The target was a DUF5753 domain-containing protein: MNTWATWTTQGVLAGHGGVRTVEVGVITGDLTLHTMWIDGEARLTVQYSGALDWFTVEGSPVPAADEATAREVHQRMVEAVKTGGGATAPAQG

The starting antibody Fv had heavy (HC) and light (LC) chains, each numbered sequentially: VH: QITLKESGPTLVKPTQTLTLTCTFSGFSLDDLSYQVSWIRQPPGKALEWLASINYNDLNLNNPSLKSRLTVTKDTSKNQVVLTMTNMDPVDTATYYCARAEYLDDDTNVFDVWGQGTLVTVSS VL: DIQMTQSPSSLSTSVGDRVTITCRASQGISNYLAWYQQKPGKAPKLLIYAASNLQSGVASRFSGSGSGTDFTFTISSLQPEDVATYFCQQSFSHLYTFGQGTKLEIK

The predicted pose of the binder on its target:
């Protein structure tokens, strides 16, 4: 049975130092975060809010055994972006 | 303006395959923020979620219906198609398509619904 | 799966009365709970998400509270247009489930 879950948080104001991405380095400002849980891993992406391009958060994908764990990874990523300092994907909890 | 509309047959015979199309406007499934879901409601009964599809093309299906459900999409036409095999009189229901949007942090809710289409399964 | 049980199944009360409907989840769902209004022959309309947040454009007489397994939906002063069936829905899991509904009527 295919199983996936996704979460999107819009309007995340990045802290000083922003979030590190694979494709374009550090980004900051008003950001939108998206997490896809599939195949036992959480895949984290970020965009400038309202833009078309999505960037991979450094450290993504993160292992996540179940939906609840992946939701926690998403929540921790949102908080890490708000803190800033070159945030990367949180470790599995 | 965001709209969804269900179309397809209103009467099917037992064992036949039901095919319903959801045509929507005002958003795209290329946007990672949205899902389209099929939800049904037997007359006088609770809503039952059937399946979801998003940008990645993978179905997420209600396990109680297992392999009876297939959902496909055509993003260029803003359409999602539900196929449900081996219909039975207990499957008589109003079938809705609805958009799920992430409101606030990680909350998934069905914020816009189609008007629904009643499908009757009888001999 | 997560079962949602509503109480009462039906309710008849007067205009101006306070209405309270409850929803219980079979396991903890944090605050991932929504409330919908459905009028006869119409699709459901989202009223409340995340247990207590009022959807944009929804009247302030509607409110919700709770977390974990026990949730409450309240209409502070019933209006004639509030005749409908009300449903809770959990979004803790992407395998969504709905309560069986509460039919609200006016005496």
């Amino acid at each position: 049975m295919n199983t996936w879950a996704t979460w999107t948080t819009q309007g995340v104001l990045a802290g000083h130092g922003g979030v590190r991405t694979v494709e374009v380095g550090v980004i900051t400002g008003d950001l939108t975060l998206h997490t896809m849980w599939i195949d036992g891993e959480a895949r984290l992406t970020v965009q400038y809010s309202g833009a078309l391009d999505w960037f991979t958060v450094e450290g993504s994908p993160v292992p996540a055994a179940d939906e609840a764990t992946a939701r926690e990874v998403h929540q921790r990523m949102v908080e890490a972006v708000k803190t800033g300092g070159g945030a990367t994907a949180p470790a599995q909890g | 303006q965001i709209t969804l509309k269900e179309s397809g047959p209103t009467l099917v015979k037992p064992t036949q395959t039901l095919t319903l199309t959801c045509t929507f406007s005002g958003f795209s499934l290329d946007d990672l923020s949205y899902q389209v879901s099929w939800i049904r409601q037997p007359p006088g009964k609770a809503l039952e979620w059937l399946a979801s599809i998003n940008y990645n093309d993978l179905n997420l299906n209600n396990p109680s219906l297992k392999s009876r459900l297939t959902v496909t999409k055509d993003t260029s036409k803003n359409q999602v198609v539900l196929t449900m095999t081996n219909m039975d009189p207990v499957d008589t229901a109003t079938y809705y398509c609805a958009r799920a949007e992430y409101l606030d942090d990680d909350t998934n809710v069905f914020d816009v619904w189609g008007q629904g289409t009643l499908v009757t399964v009888s001999s | 799966d997560i079962q949602m049980t509503q109480s009462p199944s039906s309710l008849s009360t007067s205009v101006g009365d306070r209405v309270t409907i409850t929803c219980r989840a079979s396991q903890g769902i944090s605050n991932y709970l929504a409330w919908y209004q459905q009028k006869p022959g119409k699709a459901p309309k989202l009223l409340i998400y995340a247990a207590s947040n009022l959807q944009s454009g929804v009247a302030s007489r509607f409110s919700g509270s709770g977390s974990g397994t026990d949730f409450t939906f309240t209409i502070s002063s019933l209006q004639p247009e509030d005749v409908a069936t009300y449903f809770c829905q959990q979004s803790f899991s992407h395998l969504y489930t709905f309560g069986q509904g509460t039919k609200l009527e006016i005496k």

All structures and binding outcomes here were computed, and none was measured.

## Round 1: HC Q35S/Y55I

HC Q35S/Y55I was predicted to make the antibody a far looser binder than the starting design. HC Gln35 in CDR-H1 had rested against target Trp4, while HC Tyr55 in CDR-H2 had packed against and hydrogen-bonded to target His34. The variant could not be placed reliably. Serine's shorter reach or isoleucine's lack of a hydroxyl may have been responsible. The starting design remained the current lead.

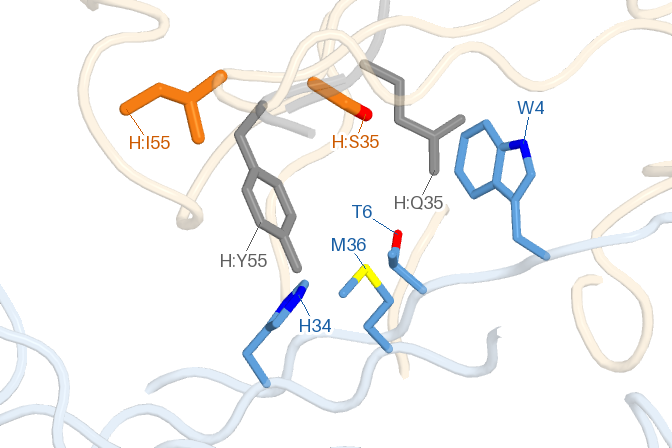
HC Y55I/Q35S near Trp4, Thr6, His34 and Met36, with old side chains gray, new ones orange and target residues blue. Here and below, any dashes link polar atoms that lie close in one sampled model; the description keeps to bonds found in a majority of the models.

## Round 2: HC L32P and LC S91T

With HC L32P and LC S91T, predicted engagement was enhanced, and both were carried forward. HC Pro32 in CDR-H1 kept leucine's contacts with target His34 and Trp54, and LC Thr91 in CDR-L3 kept the backbone hydrogen bond to target Arg71. HC Leu58 newly reached target Ile38. Proline and branched threonine restrict backbone motion, so either may have steadied its loop.

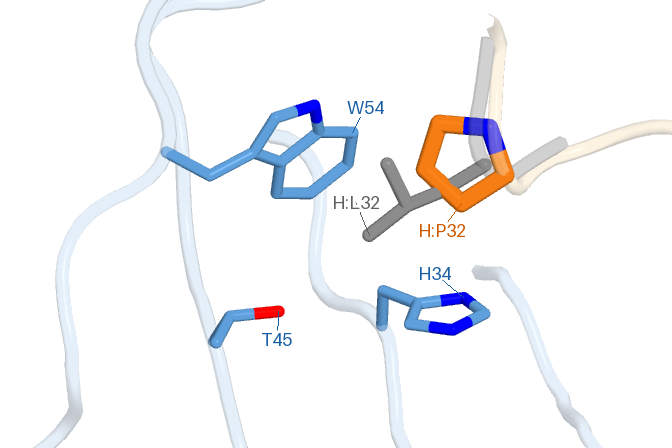
HC L32P beside target His34, Thr45 and Trp54.

## Round 3: HC P32T/Q35N/D106S

By the model's reckoning, HC P32T/Q35N/D106S bound far more weakly than the current lead. In that lead, HC Pro32 met target His34 and Trp54, HC Gln35 touched Trp4 and hydrogen-bonded to Thr6, and HC Asp106 in CDR-H3 lay against Trp7. No dependable complex emerged, so the damage could not be traced to one site.

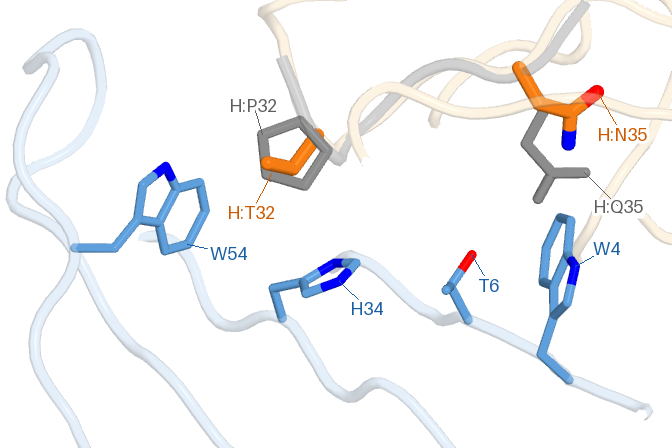
HC P32T/Q35N overlaid on the earlier pose, near target Trp4, Thr6, His34 and Trp54.

## Round 4: HC S33M/Y55L

Introducing HC S33M/Y55L brought a decline in predicted binding. HC Met33 in CDR-H1 extended serine's contact with target Thr8 to Gln10, and the HC Pro32 backbone gained a hydrogen bond to Thr8. However, HC Leu55 only grazed target His34, giving up tyrosine's hydrogen bond there and its packing against Met36. Losing the ring and hydroxyl probably outweighed the gains.

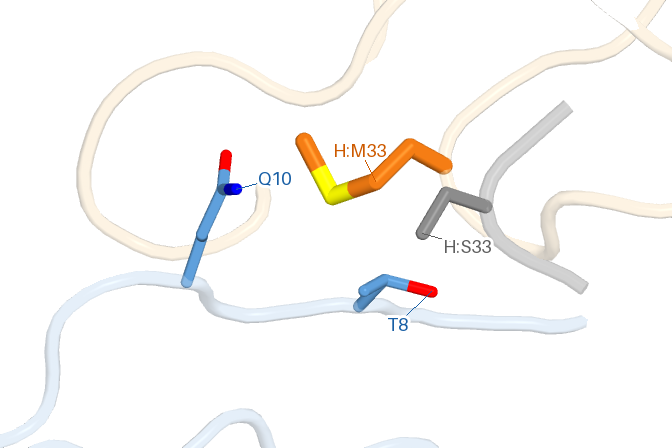
HC S33M beside target Thr8 and Gln10.

## Round 5: HC Y55L/Y102I/D106E

HC Y55L/Y102I/D106E likely made binding much looser than in the current lead, and modelling gave no trustworthy arrangement. HC Tyr102 in CDR-H3 had lain along target strand residues Thr6, Trp7 and Thr8, hydrogen-bonding to both the backbone and side chain of Thr6. An isoleucine side chain can form neither bond, though replacing HC Tyr55 or lengthening HC Asp106 could also have hurt.

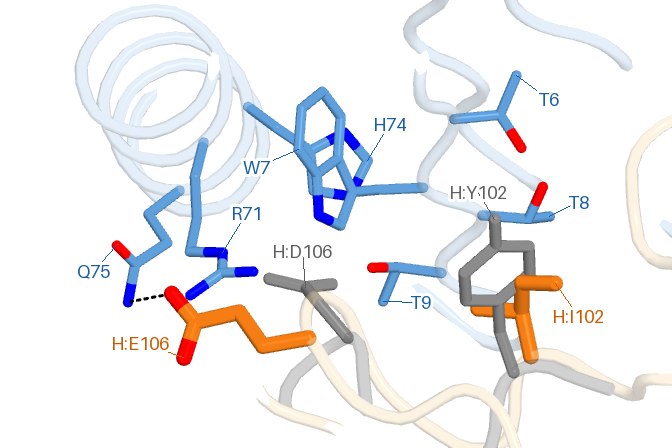
HC Y102I/D106E near target Thr6, Trp7, Thr8, Arg71 and Gln75.

## Round 6: HC N59M/N61Y and LC T91Y

When the antibody took on HC N59M/N61Y and LC T91Y, its predicted engagement was severely impaired. In CDR-H2, HC Asn59 had bonded to target Trp4 through its backbone, and HC Asn61 had brushed target Met1. The LC Thr91 backbone had held target Arg71. Larger side chains might have displaced these backbones, but the variant's position was too uncertain to tell.

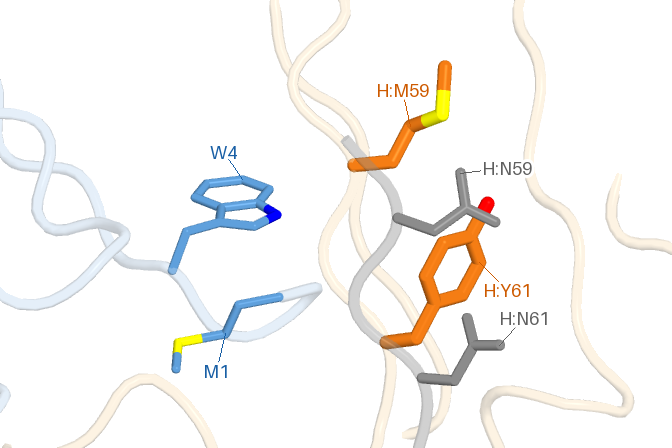
HC N59M/N61Y near target Met1 and Trp4.

## Round 7: HC N61W and LC Y32Q/H94R

The model rated HC N61W with LC Y32Q/H94R far weaker than the current lead and found no convincing placement. LC Tyr32 in CDR-L1 had contacted target helix residues Arg71 and Gln75. LC His94 in CDR-L3 had nestled among target Trp4, Ala5 and Glu67, hydrogen-bonding to Glu67 and the Thr6 backbone. Arginine might have been too long there despite complementing Glu67's charge, although the other substitutions were also suspects.

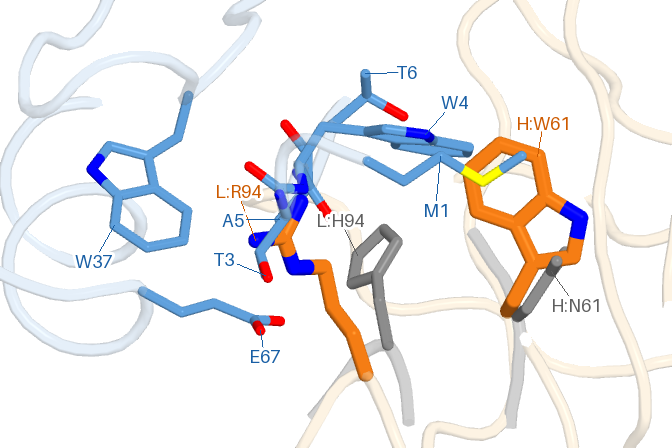
LC H94R and HC N61W overlaid on the earlier pose, near target Met1, Trp4, Ala5, Thr6 and Glu67.

## Round 8: HC P32N/N59W

Adding HC P32N/N59W produced a drop in computed binding. HC Asn32 still met target His34 and Trp54, and HC Trp59 retained the backbone bond to target Trp4, but HC Leu60 lost touch with target Thr3. These small contact changes explained little. A more flexible CDR-H1 or tryptophan's bulk may have contributed.

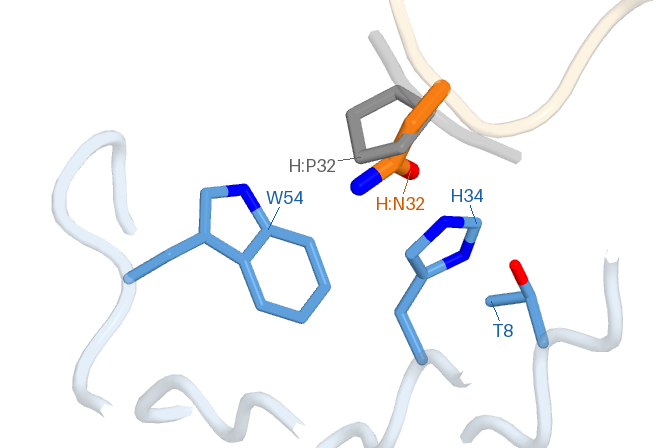
HC P32N beside target Thr8, His34 and Trp54.

## Round 9: HC S33R/Y102L/D106E

HC S33R/Y102L/D106E was predicted to loosen binding relative to the current lead. HC Arg33 added a hydrogen bond to target Gln10, and HC Glu106 traded target Trp7 for Arg71 and Gln75. HC Leu102 kept target Trp7 and Thr8 but lost all of tyrosine's contacts with Thr6. HC Asn108 picked up a bond to the Thr6 backbone, yet the new contacts apparently did not compensate.

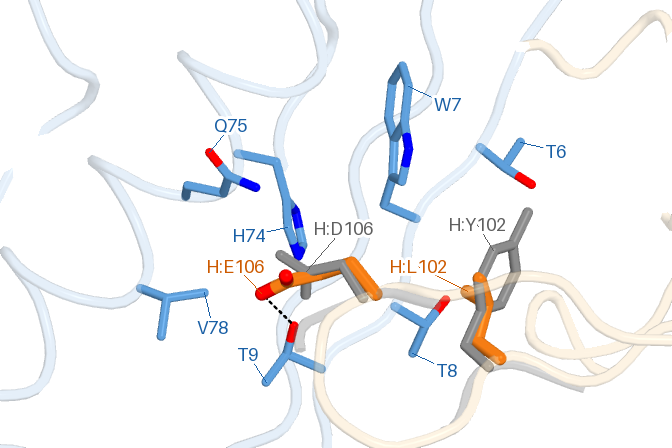
HC Y102L/D106E near target Thr6, Trp7, Thr8 and Gln75.

## Round 10: HC N59E and LC N31K/F92Y

With HC N59E and LC N31K/F92Y, modelled engagement was enhanced, and this variant became the current lead. HC Glu59 and LC Tyr92 in CDR-L3 preserved their backbone hydrogen bonds to target Trp4 and Arg71, respectively. LC position 31 in CDR-L1 made no lasting contact before or after. The contacts therefore did not explain the gain, which might have reflected altered surface charge or loop shape.

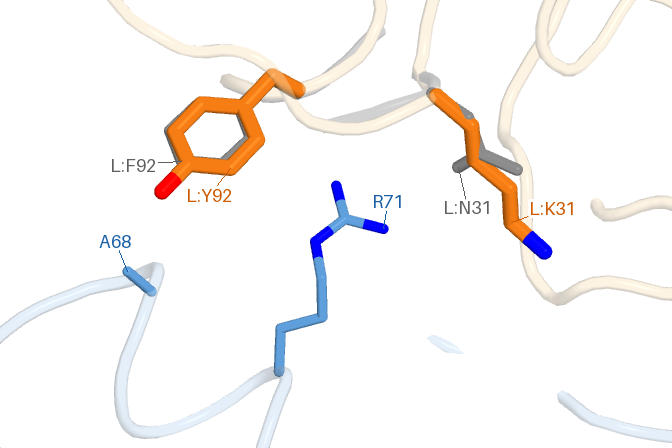
LC F92Y/N31K with target Ala68 and Arg71.

## Round 11: HC S33L/D57S/E101G

By the model's estimate, HC S33L/D57S/E101G bound more strongly than the current lead, and all three substitutions were kept. HC Ser33 had by then been hydrogen-bonding to target Gln10, whereas leucine packed against both Thr8 and Gln10, plausibly covering more of the strand. HC positions 57 in CDR-H2 and 101 in CDR-H3 had no persistent target contacts in either design, but removing their negative charges could have helped indirectly.

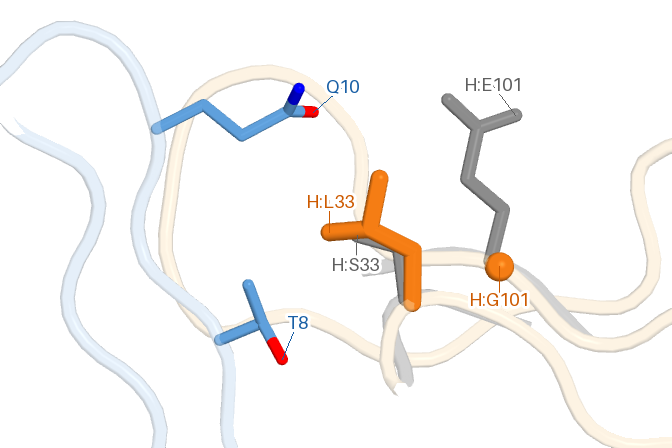
HC S33L/E101G with target Thr8 and Gln10.

## Round 12: HC D104S/V109A and LC H94S

Introducing HC D104S/V109A and LC H94S lowered predicted binding. LC Ser94 still hydrogen-bonded to target Glu67, but shifted from the Thr6 backbone to that of Trp4 and packed only against Ala5. HC Tyr102 also lost both bonds to target Thr6 and its Trp7 contact, suggesting a rearranged interface centre. In CDR-H3, HC Ala109 stayed clear of the target, while HC Ser104 reached target Gln10, one of several gains that seemed insufficient.

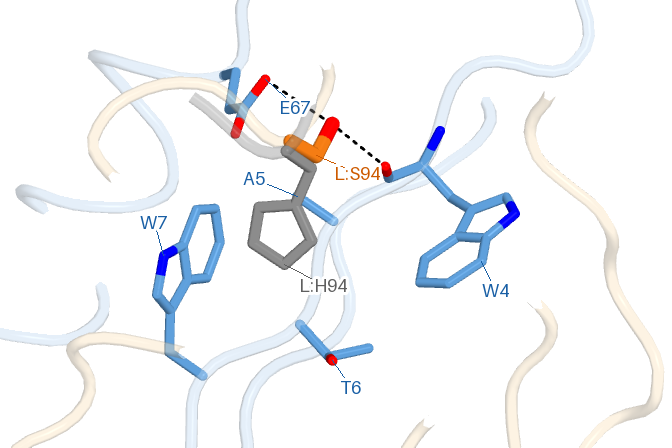
LC H94S among target Trp4, Ala5, Thr6, Trp7 and Glu67.

## Round 13: HC L33I/N56R and LC S93P

HC L33I/N56R with LC S93P was expected to make a far looser binder than the current lead, and no reliable complex was obtained. HC Asn56 in CDR-H2 had only skimmed target Met36, as LC Ser93 in CDR-L3 had target Glu67. Arginine could have crowded the interface, proline could have bent the loop beside LC His94, or isoleucine could have fitted target Thr8 and Gln10 poorly.

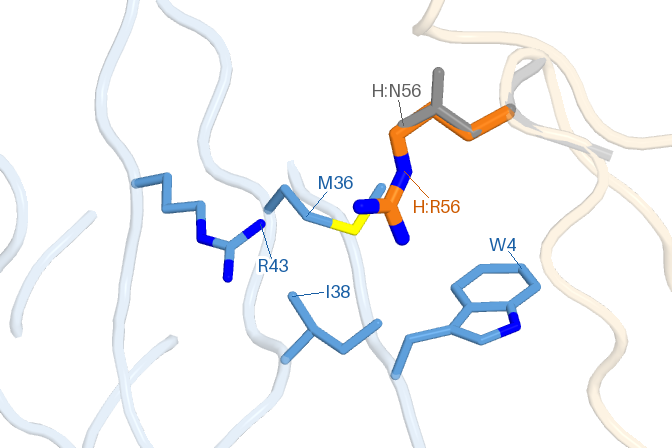
HC N56R overlaid on the earlier pose, near target Trp4, Met36, Ile38 and Arg43.

## Round 14: HC L33F and LC Y92G

Once the antibody carried HC L33F and LC Y92G, computed engagement was greatly impaired and its placement became uncertain. Phenylalanine may have been too bulky for the spot HC Leu33 occupied against target Thr8 and Gln10. Alternatively, glycine may have slackened the backbone through which LC Tyr92 had bonded to target Arg71.

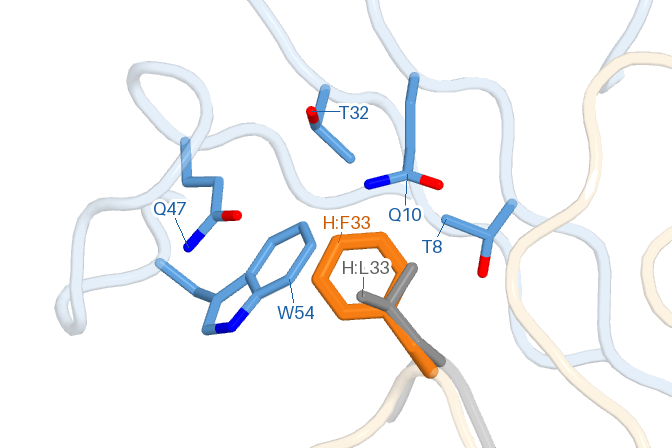
HC L33F overlaid on the earlier pose, near target Thr8, Gln10 and Trp54.

## Round 15: HC N54S and LC H94W

The model judged HC N54S with LC H94W much weaker than the current lead. HC Ser54 in CDR-H2 still touched target Trp4. LC Trp94 lay against target Thr3 and Glu67 but lacked histidine's side-chain hydrogen bonds and its packing with Trp4, Ala5 and Trp7. HC Ser52 and Leu58 lost interactions with target Trp4, and HC Tyr102 lost its bond to the Thr6 backbone. The larger ring may have pushed this target segment out of position.

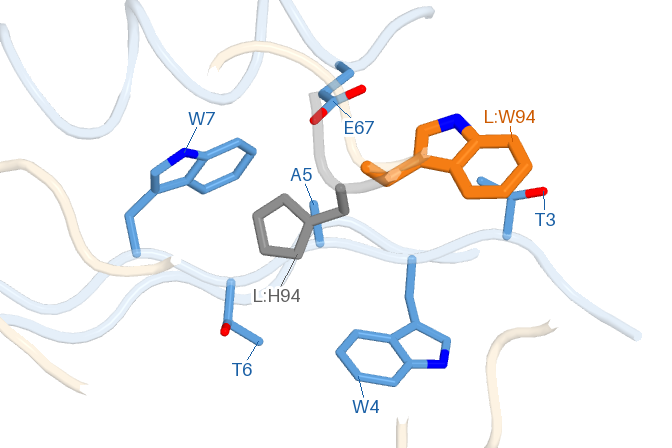
LC H94W near target Thr3, Trp4, Thr6 and Glu67.

## Round 16: HC E59M/D106V and LC Y32Q

Introducing HC E59M/D106V and LC Y32Q gave a steep decline in predicted binding. HC Met59 lost the backbone bond to target Trp4. HC Val106 packed against target Trp7, Arg71 and Gln75 but could not reproduce the salt bridge to Arg71 or hydrogen bond to Gln75 that aspartate made in the current lead. LC Gln32 also let go of Gln75 and scarcely reached Arg71. New contacts, including HC Asp105 with target Thr9, apparently could not replace these polar links.

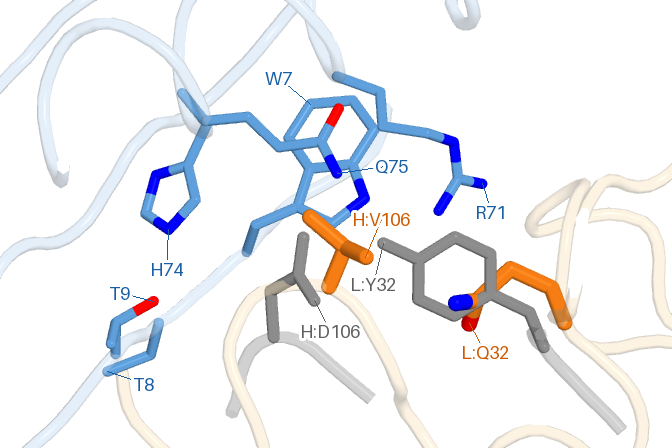
HC D106V and LC Y32Q near target Trp7, Thr9, Arg71 and Gln75.

## The resulting design

The best design came from round 11 and was predicted to bind far better than the start, with a confidently modelled interface. It carried HC L32P/S33L/D57S/N59E/E101G and LC N31K/S91T/F92Y.

Its sequence was: VH: QITLKESGPTLVKPTQTLTLTCTFSGFSLDDPLYQVSWIRQPPGKALEWLASINYNSLELNNPSLKSRLTVTKDTSKNQVVLTMTNMDPVDTATYYCARAGYLDDDTNVFDVWGQGTLVTVSS VL: DIQMTQSPSSLSTSVGDRVTITCRASQGISKYLAWYQQKPGKAPKLLIYAASNLQSGVASRFSGSGSGTDFTFTISSLQPEDVATYFCQQTYSHLYTFGQGTKLEIK

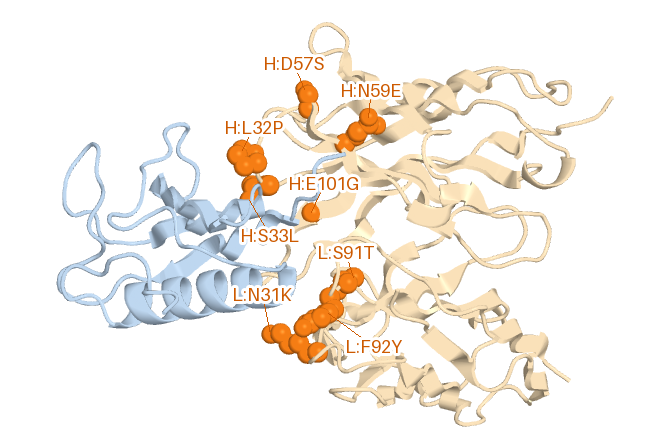
The final complex, with the target pale blue, the antibody pale orange and side chains that differ from the start as orange spheres.

Because substitutions always came in groups, the preferences of single positions remained inferences. The predictions favored keeping a core of rings able to hydrogen-bond: HC Tyr102 along target Thr6 to Thr8, HC Tyr55 at target His34, and compact LC His94 between target Thr6 and Glu67. On the target helix, they favored acidic HC Asp106 and aromatic LC Tyr32 facing Arg71 and Gln75. Target Trp4 was held by HC Gln35, Ser52, Asn54 and Leu60, with backbone bonds from HC Leu58 and Glu59.

Predicted gains came from changes around that core, including proline at HC 32, leucine at HC 33, glutamate at HC 59, and conservative substitutions at LC 91 and 92 that preserved the backbone bonds to target Arg71. The predictions argued against aliphatic replacements for HC Tyr55 or Tyr102, shortening HC Gln35, resizing LC His94, removing the charge at HC 106, and placing glycine at LC 92 or proline at LC 93. They favored adding contacts at the edges only while the central hydrogen bonds stayed intact.